# Tuning a Mixed Greasy and Charged Interface, One Substitution at a Time

The target is a toxin from a Flavobacteriaceae bacterium, and the binder is a small protein built largely from β-strands. The site poses a mixed chemical problem. Target helices offer tyrosines and leucines, which favor nonpolar partners, but lysines and glutamates stand among them. A good binder must therefore bury greasy surface while giving each nearby charge a suitable neighbor.

Everything here is computed: the structures are models, and each verdict comes from a structure prediction model's view of the interface, not from a laboratory measurement.

Target sequence: MKLKLSQKTLYDLEAIYSYGEDKFGSKQSYEYLKSINEHFKIILENPNIGRNRNEIKIGLHSFPHRSHIIFYRVFKENNRIVSVLHGSRDYVNFLKK

Starting binder sequence: MRRKVAIAQSDDGNVLIIIIELNPEDGSIRLTIIREKDDKLKELEIDEDLDSSFGNIDEIEAYFDKKGRLHIILRNGDKKATIIIPKEKLLQ

In silico complex, binder last:
């Protein structure tokens, strides 16, 4: 079973890395992405660990990571990370269809 | 040129951050692979050329094979490109 990252997530990770690099330095930004990857691995191994978010979109789950929230969907053969958004954003409106 | 970031982890727990910059005009790619060694960050830059008809990248997969080589698979719909980076380049 593989964890798939959406194109949106690839941009989200870039934005998180670049922001952290600018504000805190490369080492801290690397460590933050490393910690996000640890949560991706947990989700792969235990996809029911996150909160159900059907109120936003059917099949959506969320799992908090420090100041961000990891959004993902669970499929029979794989899990898909949909986005990684800062918790201060209006993510409900942003994630609706 | 838009950057995208992927993450790979080897079986021994070494985490690589892979920054991918594609120039859509000529298909050139710069990969920046960031890893930690002895509490310091190391960077490896690799320049590659994709077929100019490849276009955008809508999916990235990165994994280590049994010989410790890093595979970076880039996709755009039905199009696929694979970049393989030898273990010794990653051990510096």
């Amino acid at each position: 079973m593989k964890l798939k990252l959406s194109q949106k997530t690839l941009y989200d990770l870039e934005a998180i890395y670049s922001y952290g690099e600018d504000k805190f330095g490369s080492k801290q930004s690397y460590e933050y992405l490393k910690s996000i990857n640890e949560h991706f691995k947990i989700i792969l191994e235990n996809p029911n660990i996150g909160r159900n978010r059907n109120e936003i979109k059917i099949g959506l789950h969320s799992f908090p990571h420090r100041s961000h929230i990891i959004f993902y969907r669970v499929f029979k053969e794989n899990n898909r990370i949909v986005s990684v958004l800062h918790g201060s954003r209006d993510y409900v409106n942003f994630l609706k269809k | 040129m838009r950057r995208k970031v992927a993450i790979a982890q080897s079986d021994d727990g070494n985490v690589l951050i892979i920054i991918i910059e594609l120039n859509p005009e000529d298909g050139s790619i710069r990969l920046t692979i960031i890893r930690e060694k002895d509490d310091k960050l190391k960077e490896l830059e690799i320049d590659e050329d994709l077929d100019s008809s490849f276009g955008n990248i809508d999916e990235i997969e990165a994994y280590f094979d049994k010989k410790g080589r890093l595979h970076i698979i880039l996709r755009n719909g039905d199009k696929k490109a694979t970049i393989i980076i030898p273990k010794e380049k990653l051990l510096q």

In the starting model, binder R3 forms a salt bridge with target E14, and binder E36 does so with target K27 and K34. Binder I17 and L41 cover nonpolar parts of the helices, while binder V5 pairs backbone to backbone with target L10. This design is the first reference. Each round tests one substitution on the current reference, and a stronger prediction replaces it.

## Round 1: L41F

Binder L41, on the fourth strand, rests against target S26, K27 and Y30. The substitution keeps the position nonpolar but adds an aromatic ring.

The modelled interaction gets much weaker, so the reference stays. F41 now meets Y30 and K34, the binder shifts in its docking, and R3 loses its salt bridge with target E14. The larger ring probably does not fit the space that leucine fills.

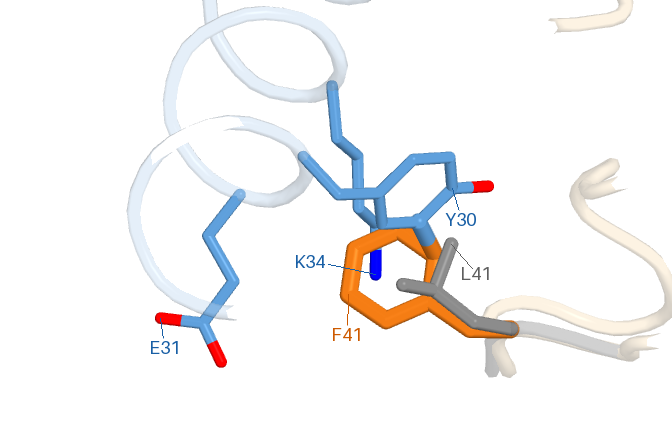
L41F, with the old binder laid onto the new pose: old side chain gray, new one orange, and target Y30, E31 and K34 blue. Each close-up shows one of several predicted models, with close polar atoms joined by dashes; a bond that most other predictions lack is treated as absent in the text.

## Round 2: R2Y

Binder R2 lies in the loop near the start of the chain, where it only grazes target Y11. Tyrosine exchanges its positive charge for an aromatic ring.

The predicted binding weakens, and the reference is kept. Y2 makes no lasting contact with the target, and the backbone pairing between binder V5 and target L10 disappears. The new ring evidently finds no partner in this model, perhaps because it lacks arginine's reach.

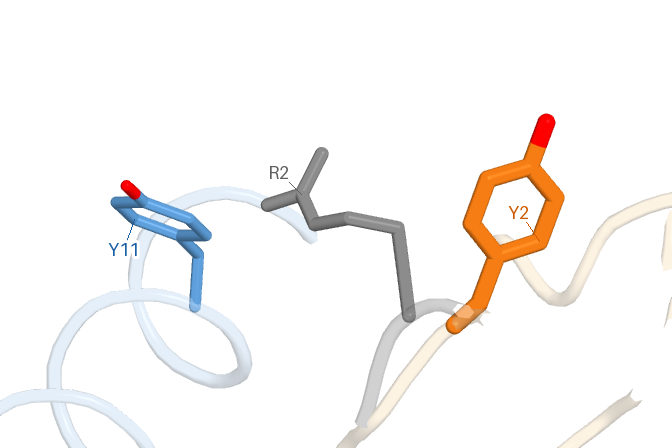
R2Y beside target Y11.

## Round 3: A62L

Binder A62, on the fifth strand, has no lasting contact with the target. Leucine is also nonpolar, but much larger.

This time the modelled interaction gets stronger, and the A62L design becomes the new reference. L62 itself only brushes target L3 and L5. Nearby, D58 gains backbone pairing with target Q7, and E59 gains a salt bridge with target R80. Added nonpolar surface may help settle this strand, though the direct contacts are modest.

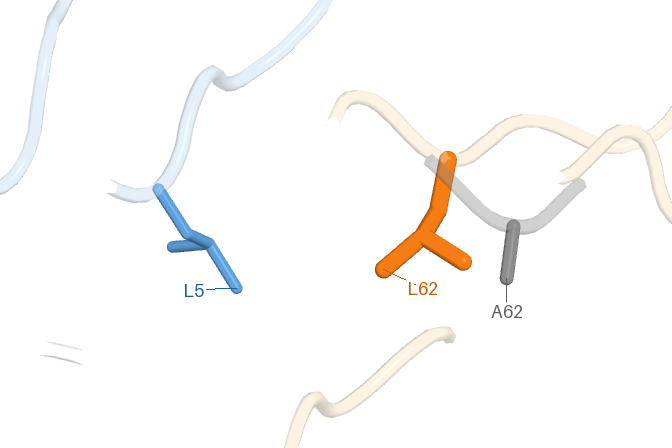
A62L beside target L5.

## Round 4: E36L

Binder E36, on the third strand, forms a salt bridge with target K27 and lies against Y30. It also sits near target E31, a like charge. Leucine removes the charge.

The prediction is weaker, and the A62L design remains the reference. L36 touches Y30, L33, K34 and N37, but in a different docking. Its wider nonpolar contact apparently does not make up for the lost salt bridge.

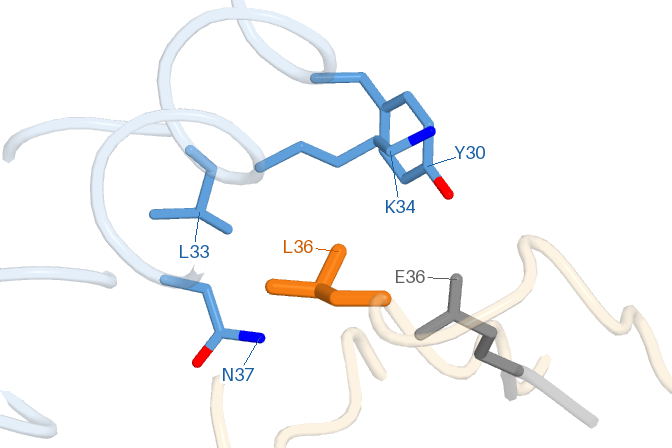
E36L, with the old binder laid onto the new pose, near target Y30, L33, K34 and N37.

## Round 5: E61D

Binder E61, on the fifth strand, lies along target K2 and K4. Aspartate keeps the negative charge on a shorter side chain.

The modelled interaction weakens greatly, and the substitution is dropped. D61 forms a salt bridge with K4 but no longer covers K2, and binder D58 loses its backbone pairing with target Q7. The shorter acid probably cannot serve both lysines.

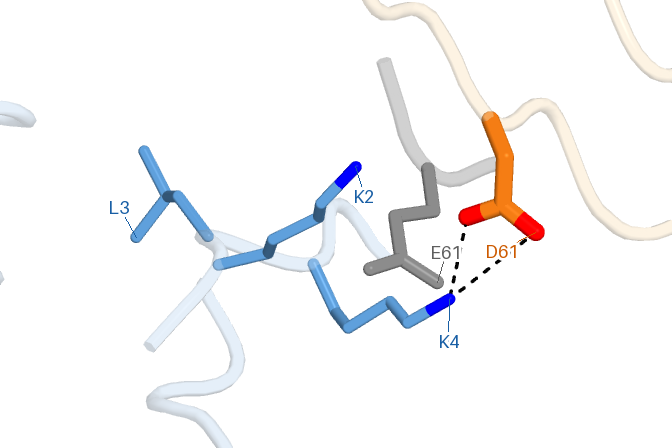
E61D among target K2, L3 and K4.

## Round 6: E36I

Position 36 comes up again, with the reference glutamate still bridged to target K27 and resting on Y30. Isoleucine is nonpolar and branched close to the backbone.

Predicted binding gets weaker, leaving the reference unchanged. I36 sits against target L33 and K34 in an altered docking. As with leucine, a nonpolar side chain cannot replace the charge partner that K27 loses.

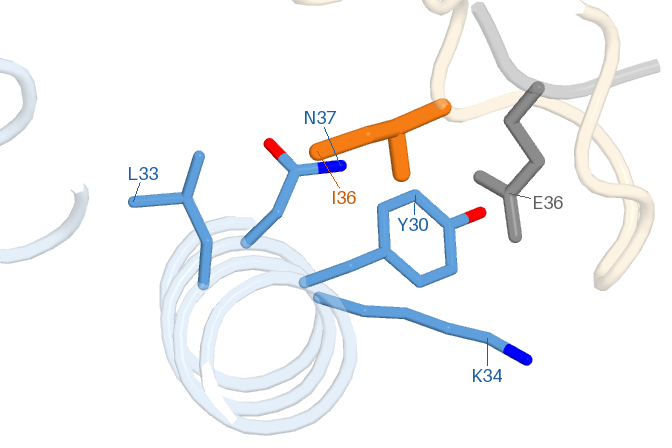
E36I, with the old binder laid onto the new pose, near target Y30, L33, K34 and N37.

## Round 7: E36D

Aspartate at binder position 36 keeps the charge that glutamate directs toward target K27, but on a shorter side chain.

The modelled interaction is again weaker, and glutamate stays. D36 retains the salt bridge with K27, the contact with Y30 and the unfavorable nearness to E31. Farther away, binder E59 loses its salt bridge with target K4. The shorter reach may make a poorer fit, but the local contacts do not show why.

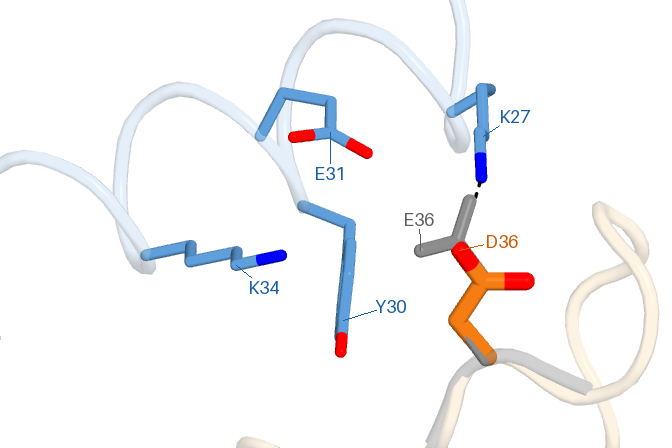
E36D near target K27, Y30, E31 and K34.

## Round 8: V15L

Binder V15, on the second strand, lies against target K34, while its backbone hydrogen-bonds to Y30. Leucine adds a little nonpolar bulk.

The prediction becomes much weaker, so valine is retained. L15 keeps the backbone bond and touches more of the helix: Y30, L33, K34 and N37. Elsewhere, binder Q9 loses its hydrogen bond to target N37, and E59 its salt bridge with K4. The extra bulk may disturb the surrounding fit despite the added contact.

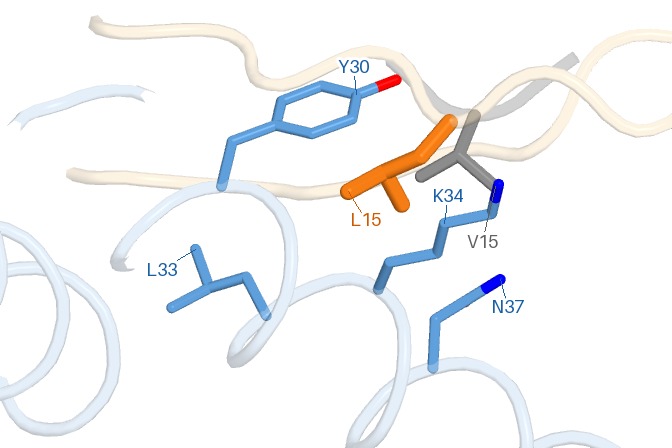
V15L near target Y30, L33, K34 and N37.

## Round 9: R35V

Binder R35, on the third strand, only skims target Y30. Valine removes its positive charge and much of its length.

Predicted binding weakens, and the reference holds. V35 skims Y30 just as arginine did, while the salt bridge between binder E59 and target K4 is lost at a distance. These contacts do not explain the result clearly.

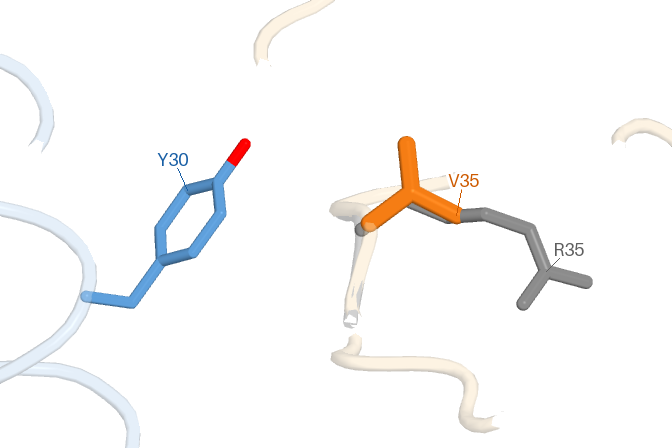
R35V beside target Y30.

## Round 10: I57Q

Binder I57, in a loop before the fifth strand, lightly touches target Q7 and L10. Glutamine is polar and of similar size.

The modelled interaction hardly changes, and the reference is not replaced. Q57 loses its lasting contact with the target. Around it, binder D58 gives up backbone pairing with target Q7, while E36 gains a salt bridge with K34. Such gains and losses may roughly balance.

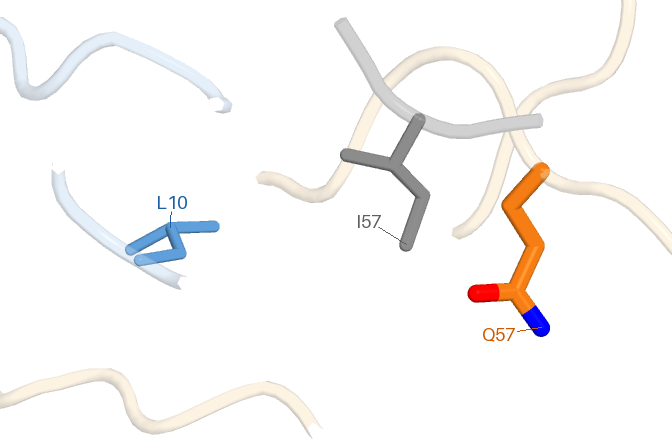
I57Q beside target L10.

## Round 11: E36W

Tryptophan now replaces the binder glutamate that bridges to target K27 and rests on Y30. It is large, aromatic and uncharged.

The modelled interaction gets much weaker, and E36 remains in the reference. W36 lies against target L33 and K34 in a different docking. A broad aromatic surface does not replace the lost charge pairing, and its bulk may add to the problem.

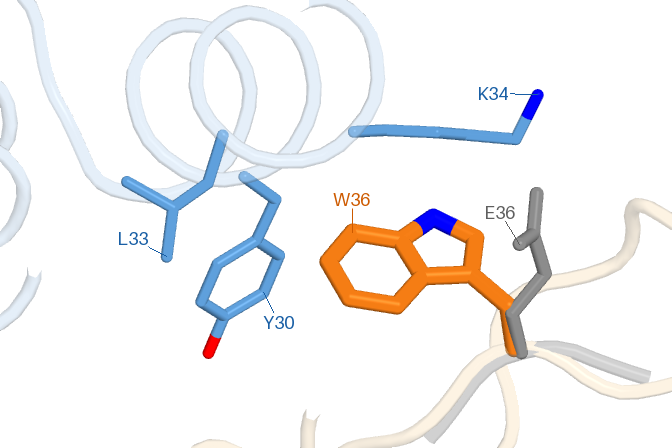
E36W, with the old binder laid onto the new pose, near target Y30, L33 and K34.

## Round 12: R2I

In the current reference, binder R2 sits firmly against target Y11, a closer contact than in the starting model. Isoleucine is shorter and uncharged.

Predicted binding falls sharply, and the change is set aside. I2 has no lasting contact with the target, and binder K4 also loses its contacts with Y11. Arginine's length and charge probably suit the tyrosine better than a compact nonpolar group.

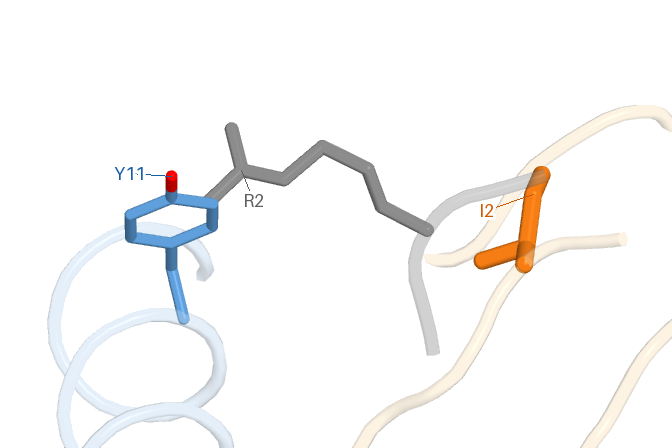
R2I beside target Y11.

## Round 13: R2Y on the A62L background

The tyrosine substitution returns, now replacing an arginine that lies well against target Y11.

The modelled interaction is much weaker, so R2 stays. Y2 again lacks a lasting target contact. Binder I60 also loses backbone pairing with target L5, and E59 loses its salt bridge with K4. A possible ring-to-ring contact with Y11 does not form, which again suggests that arginine's longer, charged side chain suits this spot.

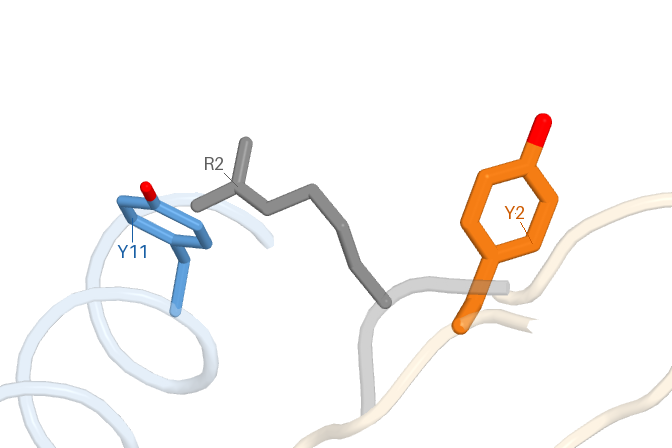
R2Y on the A62L background, beside target Y11.

## Round 14: I17H

Binder I17, on the second strand, fills a nonpolar patch formed by target Y17, Y30 and L33. Histidine brings a polar ring.

The prediction weakens, and isoleucine is kept. H17 still meets Y30 and L33 but loses Y17, as does neighboring binder I34. A polar ring is likely a poorer match for this greasy patch.

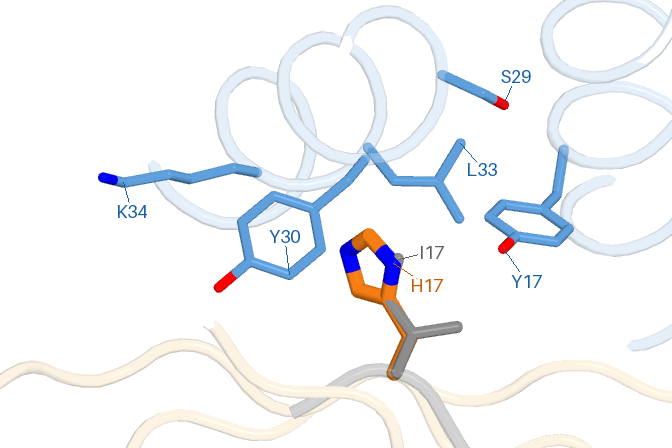
I17H near target Y17, S29, Y30, L33 and K34.

## Round 15: I7F

Binder I7, on the first strand, touches target L13, L33 and N37. Phenylalanine is nonpolar too, but larger and aromatic.

Predicted binding becomes much weaker, and the reference stands. F7 keeps L13 and N37, reaches F40 and loses L33. At a distance, binder R2 and K4 lose their contacts with target Y11. The ring is probably too bulky to fit without disturbing its surroundings.

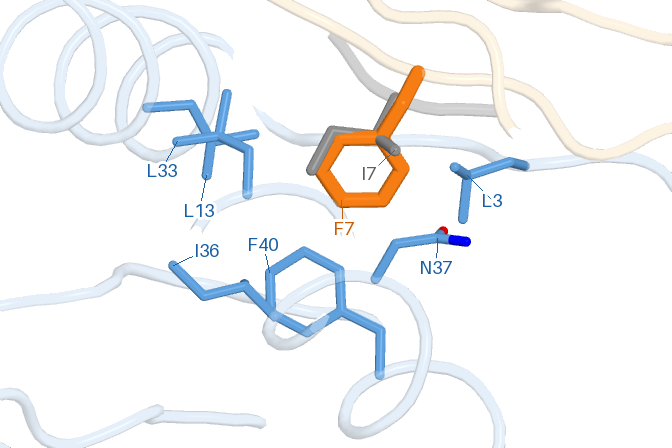
I7F near target L3, L13, L33, I36, N37 and F40.

## Round 16: I17V

Valine takes the place of binder I17 against target Y17, Y30 and L33. It is a slightly smaller nonpolar side chain with the same branching near the backbone.

The modelled interaction stays about the same, so the reference does not change. V17 keeps all three neighbors, and binder D39 gains a backbone hydrogen bond to target K27. Similar shape and polarity plausibly explain the tolerance.

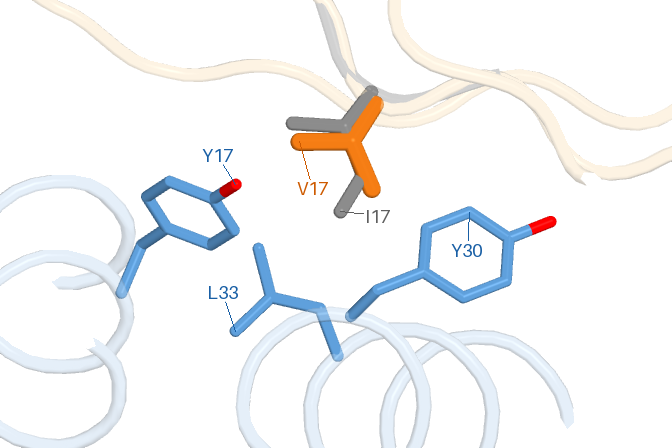
I17V near target Y17, Y30 and L33.

## Round 17: V15W

Tryptophan replaces the small binder valine that lies against target K34, adding a large aromatic ring.

The modelled interaction gets much weaker, and V15 is retained. W15 keeps the backbone bond to Y30 and touches K34, N37 and E38, yet binder R2 loses target Y11 and K4 loses L10. As with leucine here, more local contact comes with losses elsewhere, consistent with too much bulk.

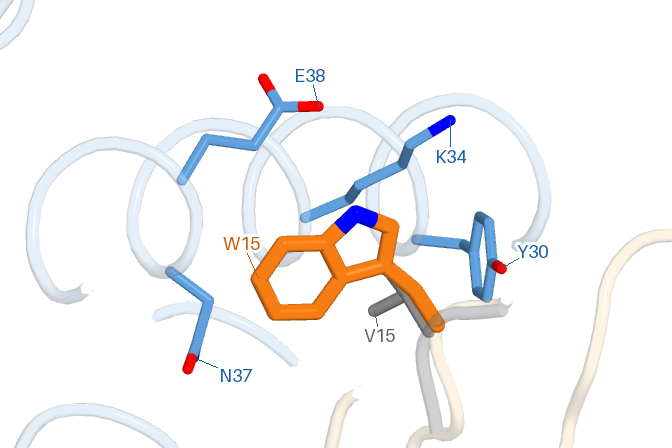
V15W near target Y30, K34, N37 and E38.

## Round 18: E61K

Binder E61 again faces target K2 and K4. Lysine reverses its charge.

Predicted binding drops sharply, and glutamate remains. K61 has no lasting contact with the target, and binder R2 and K4 lose contacts with Y11 and Q7. Positive charge facing two target lysines should be repelled.

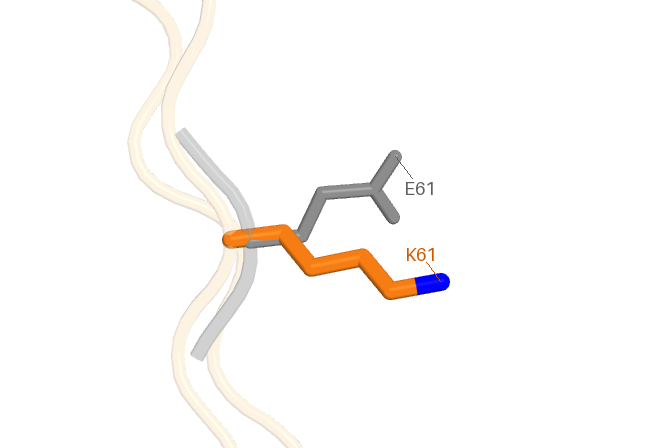
E61K, with the old binder laid onto the new pose; no target residue lies close enough to be drawn.

## Round 19: I7T

Binder I7 still touches target L13, L33 and N37. Threonine is smaller and carries a hydroxyl group.

The modelled interaction gets stronger, and I7T joins A62L in the reference. T7 leaves L13 but keeps L33 and N37, adding a hydrogen bond to N37. Binder L62 also gains backbone pairing with target L3, although E59 loses its salt bridge with K4. A small side chain that is partly polar seems to suit a spot bordered by both leucine and asparagine.

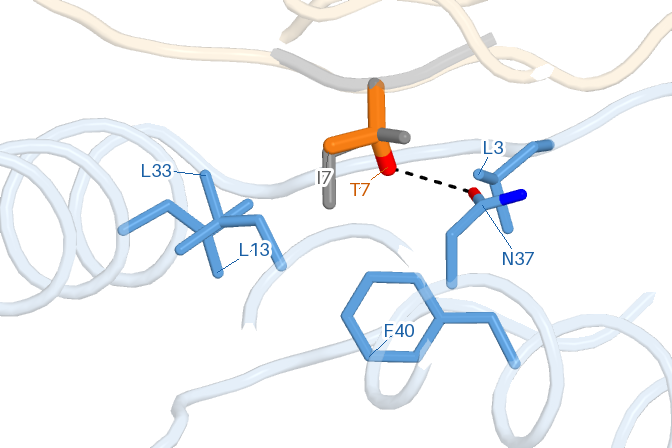
I7T near target L3, L13, L33, N37 and F40.

## The final design

The best design overall carries A62L and I7T, and its predicted interaction is much stronger than that of the starting binder.

Final binder sequence: MRRKVATAQSDDGNVLIIIIELNPEDGSIRLTIIREKDDKLKELEIDEDLDSSFGNIDEIELYFDKKGRLHIILRNGDKKATIIIPKEKLLQ

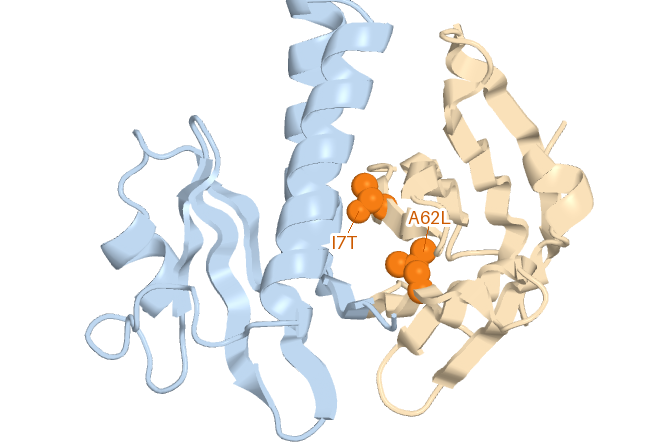
The whole final complex, with the target pale blue, the binder pale orange, and the side chains that differ from the start shown as orange spheres.

## What this target wants from a binder

The predictions favor a binder that matches size and charge position by position. Facing target K2 and K4, position 61 wants a glutamate: aspartate seems too short, and lysine has the wrong charge. Position 36, near target K27, also favors glutamate over aspartate and over every nonpolar replacement tried. At position 2, arginine suits target Y11 better than tyrosine or isoleucine.

Against the greasy helix surface, size matters as much as polarity. Position 17 accepts isoleucine or valine but not histidine as readily. Position 15 favors valine over leucine or tryptophan, and position 41 favors leucine over phenylalanine. Position 7 does best with threonine, which meets both target L33 and N37, while phenylalanine there is costly. Leucine at position 62 helps beside target L3 and L5, though its own contacts explain only part of the gain.

Some positions teach less. Position 57 tolerates isoleucine or glutamine, and the preference for arginine over valine at 35 has no clear cause. Binder R3, which pairs with target E14, and the backbone pairing with target L3, L5, Q7 and L10 look worth preserving, but no substitution tested R3 directly.

The main thing to avoid is judging a substitution by local contact alone. Several bulky side chains touch new target residues while the predicted interaction weakens, often with contacts lost elsewhere.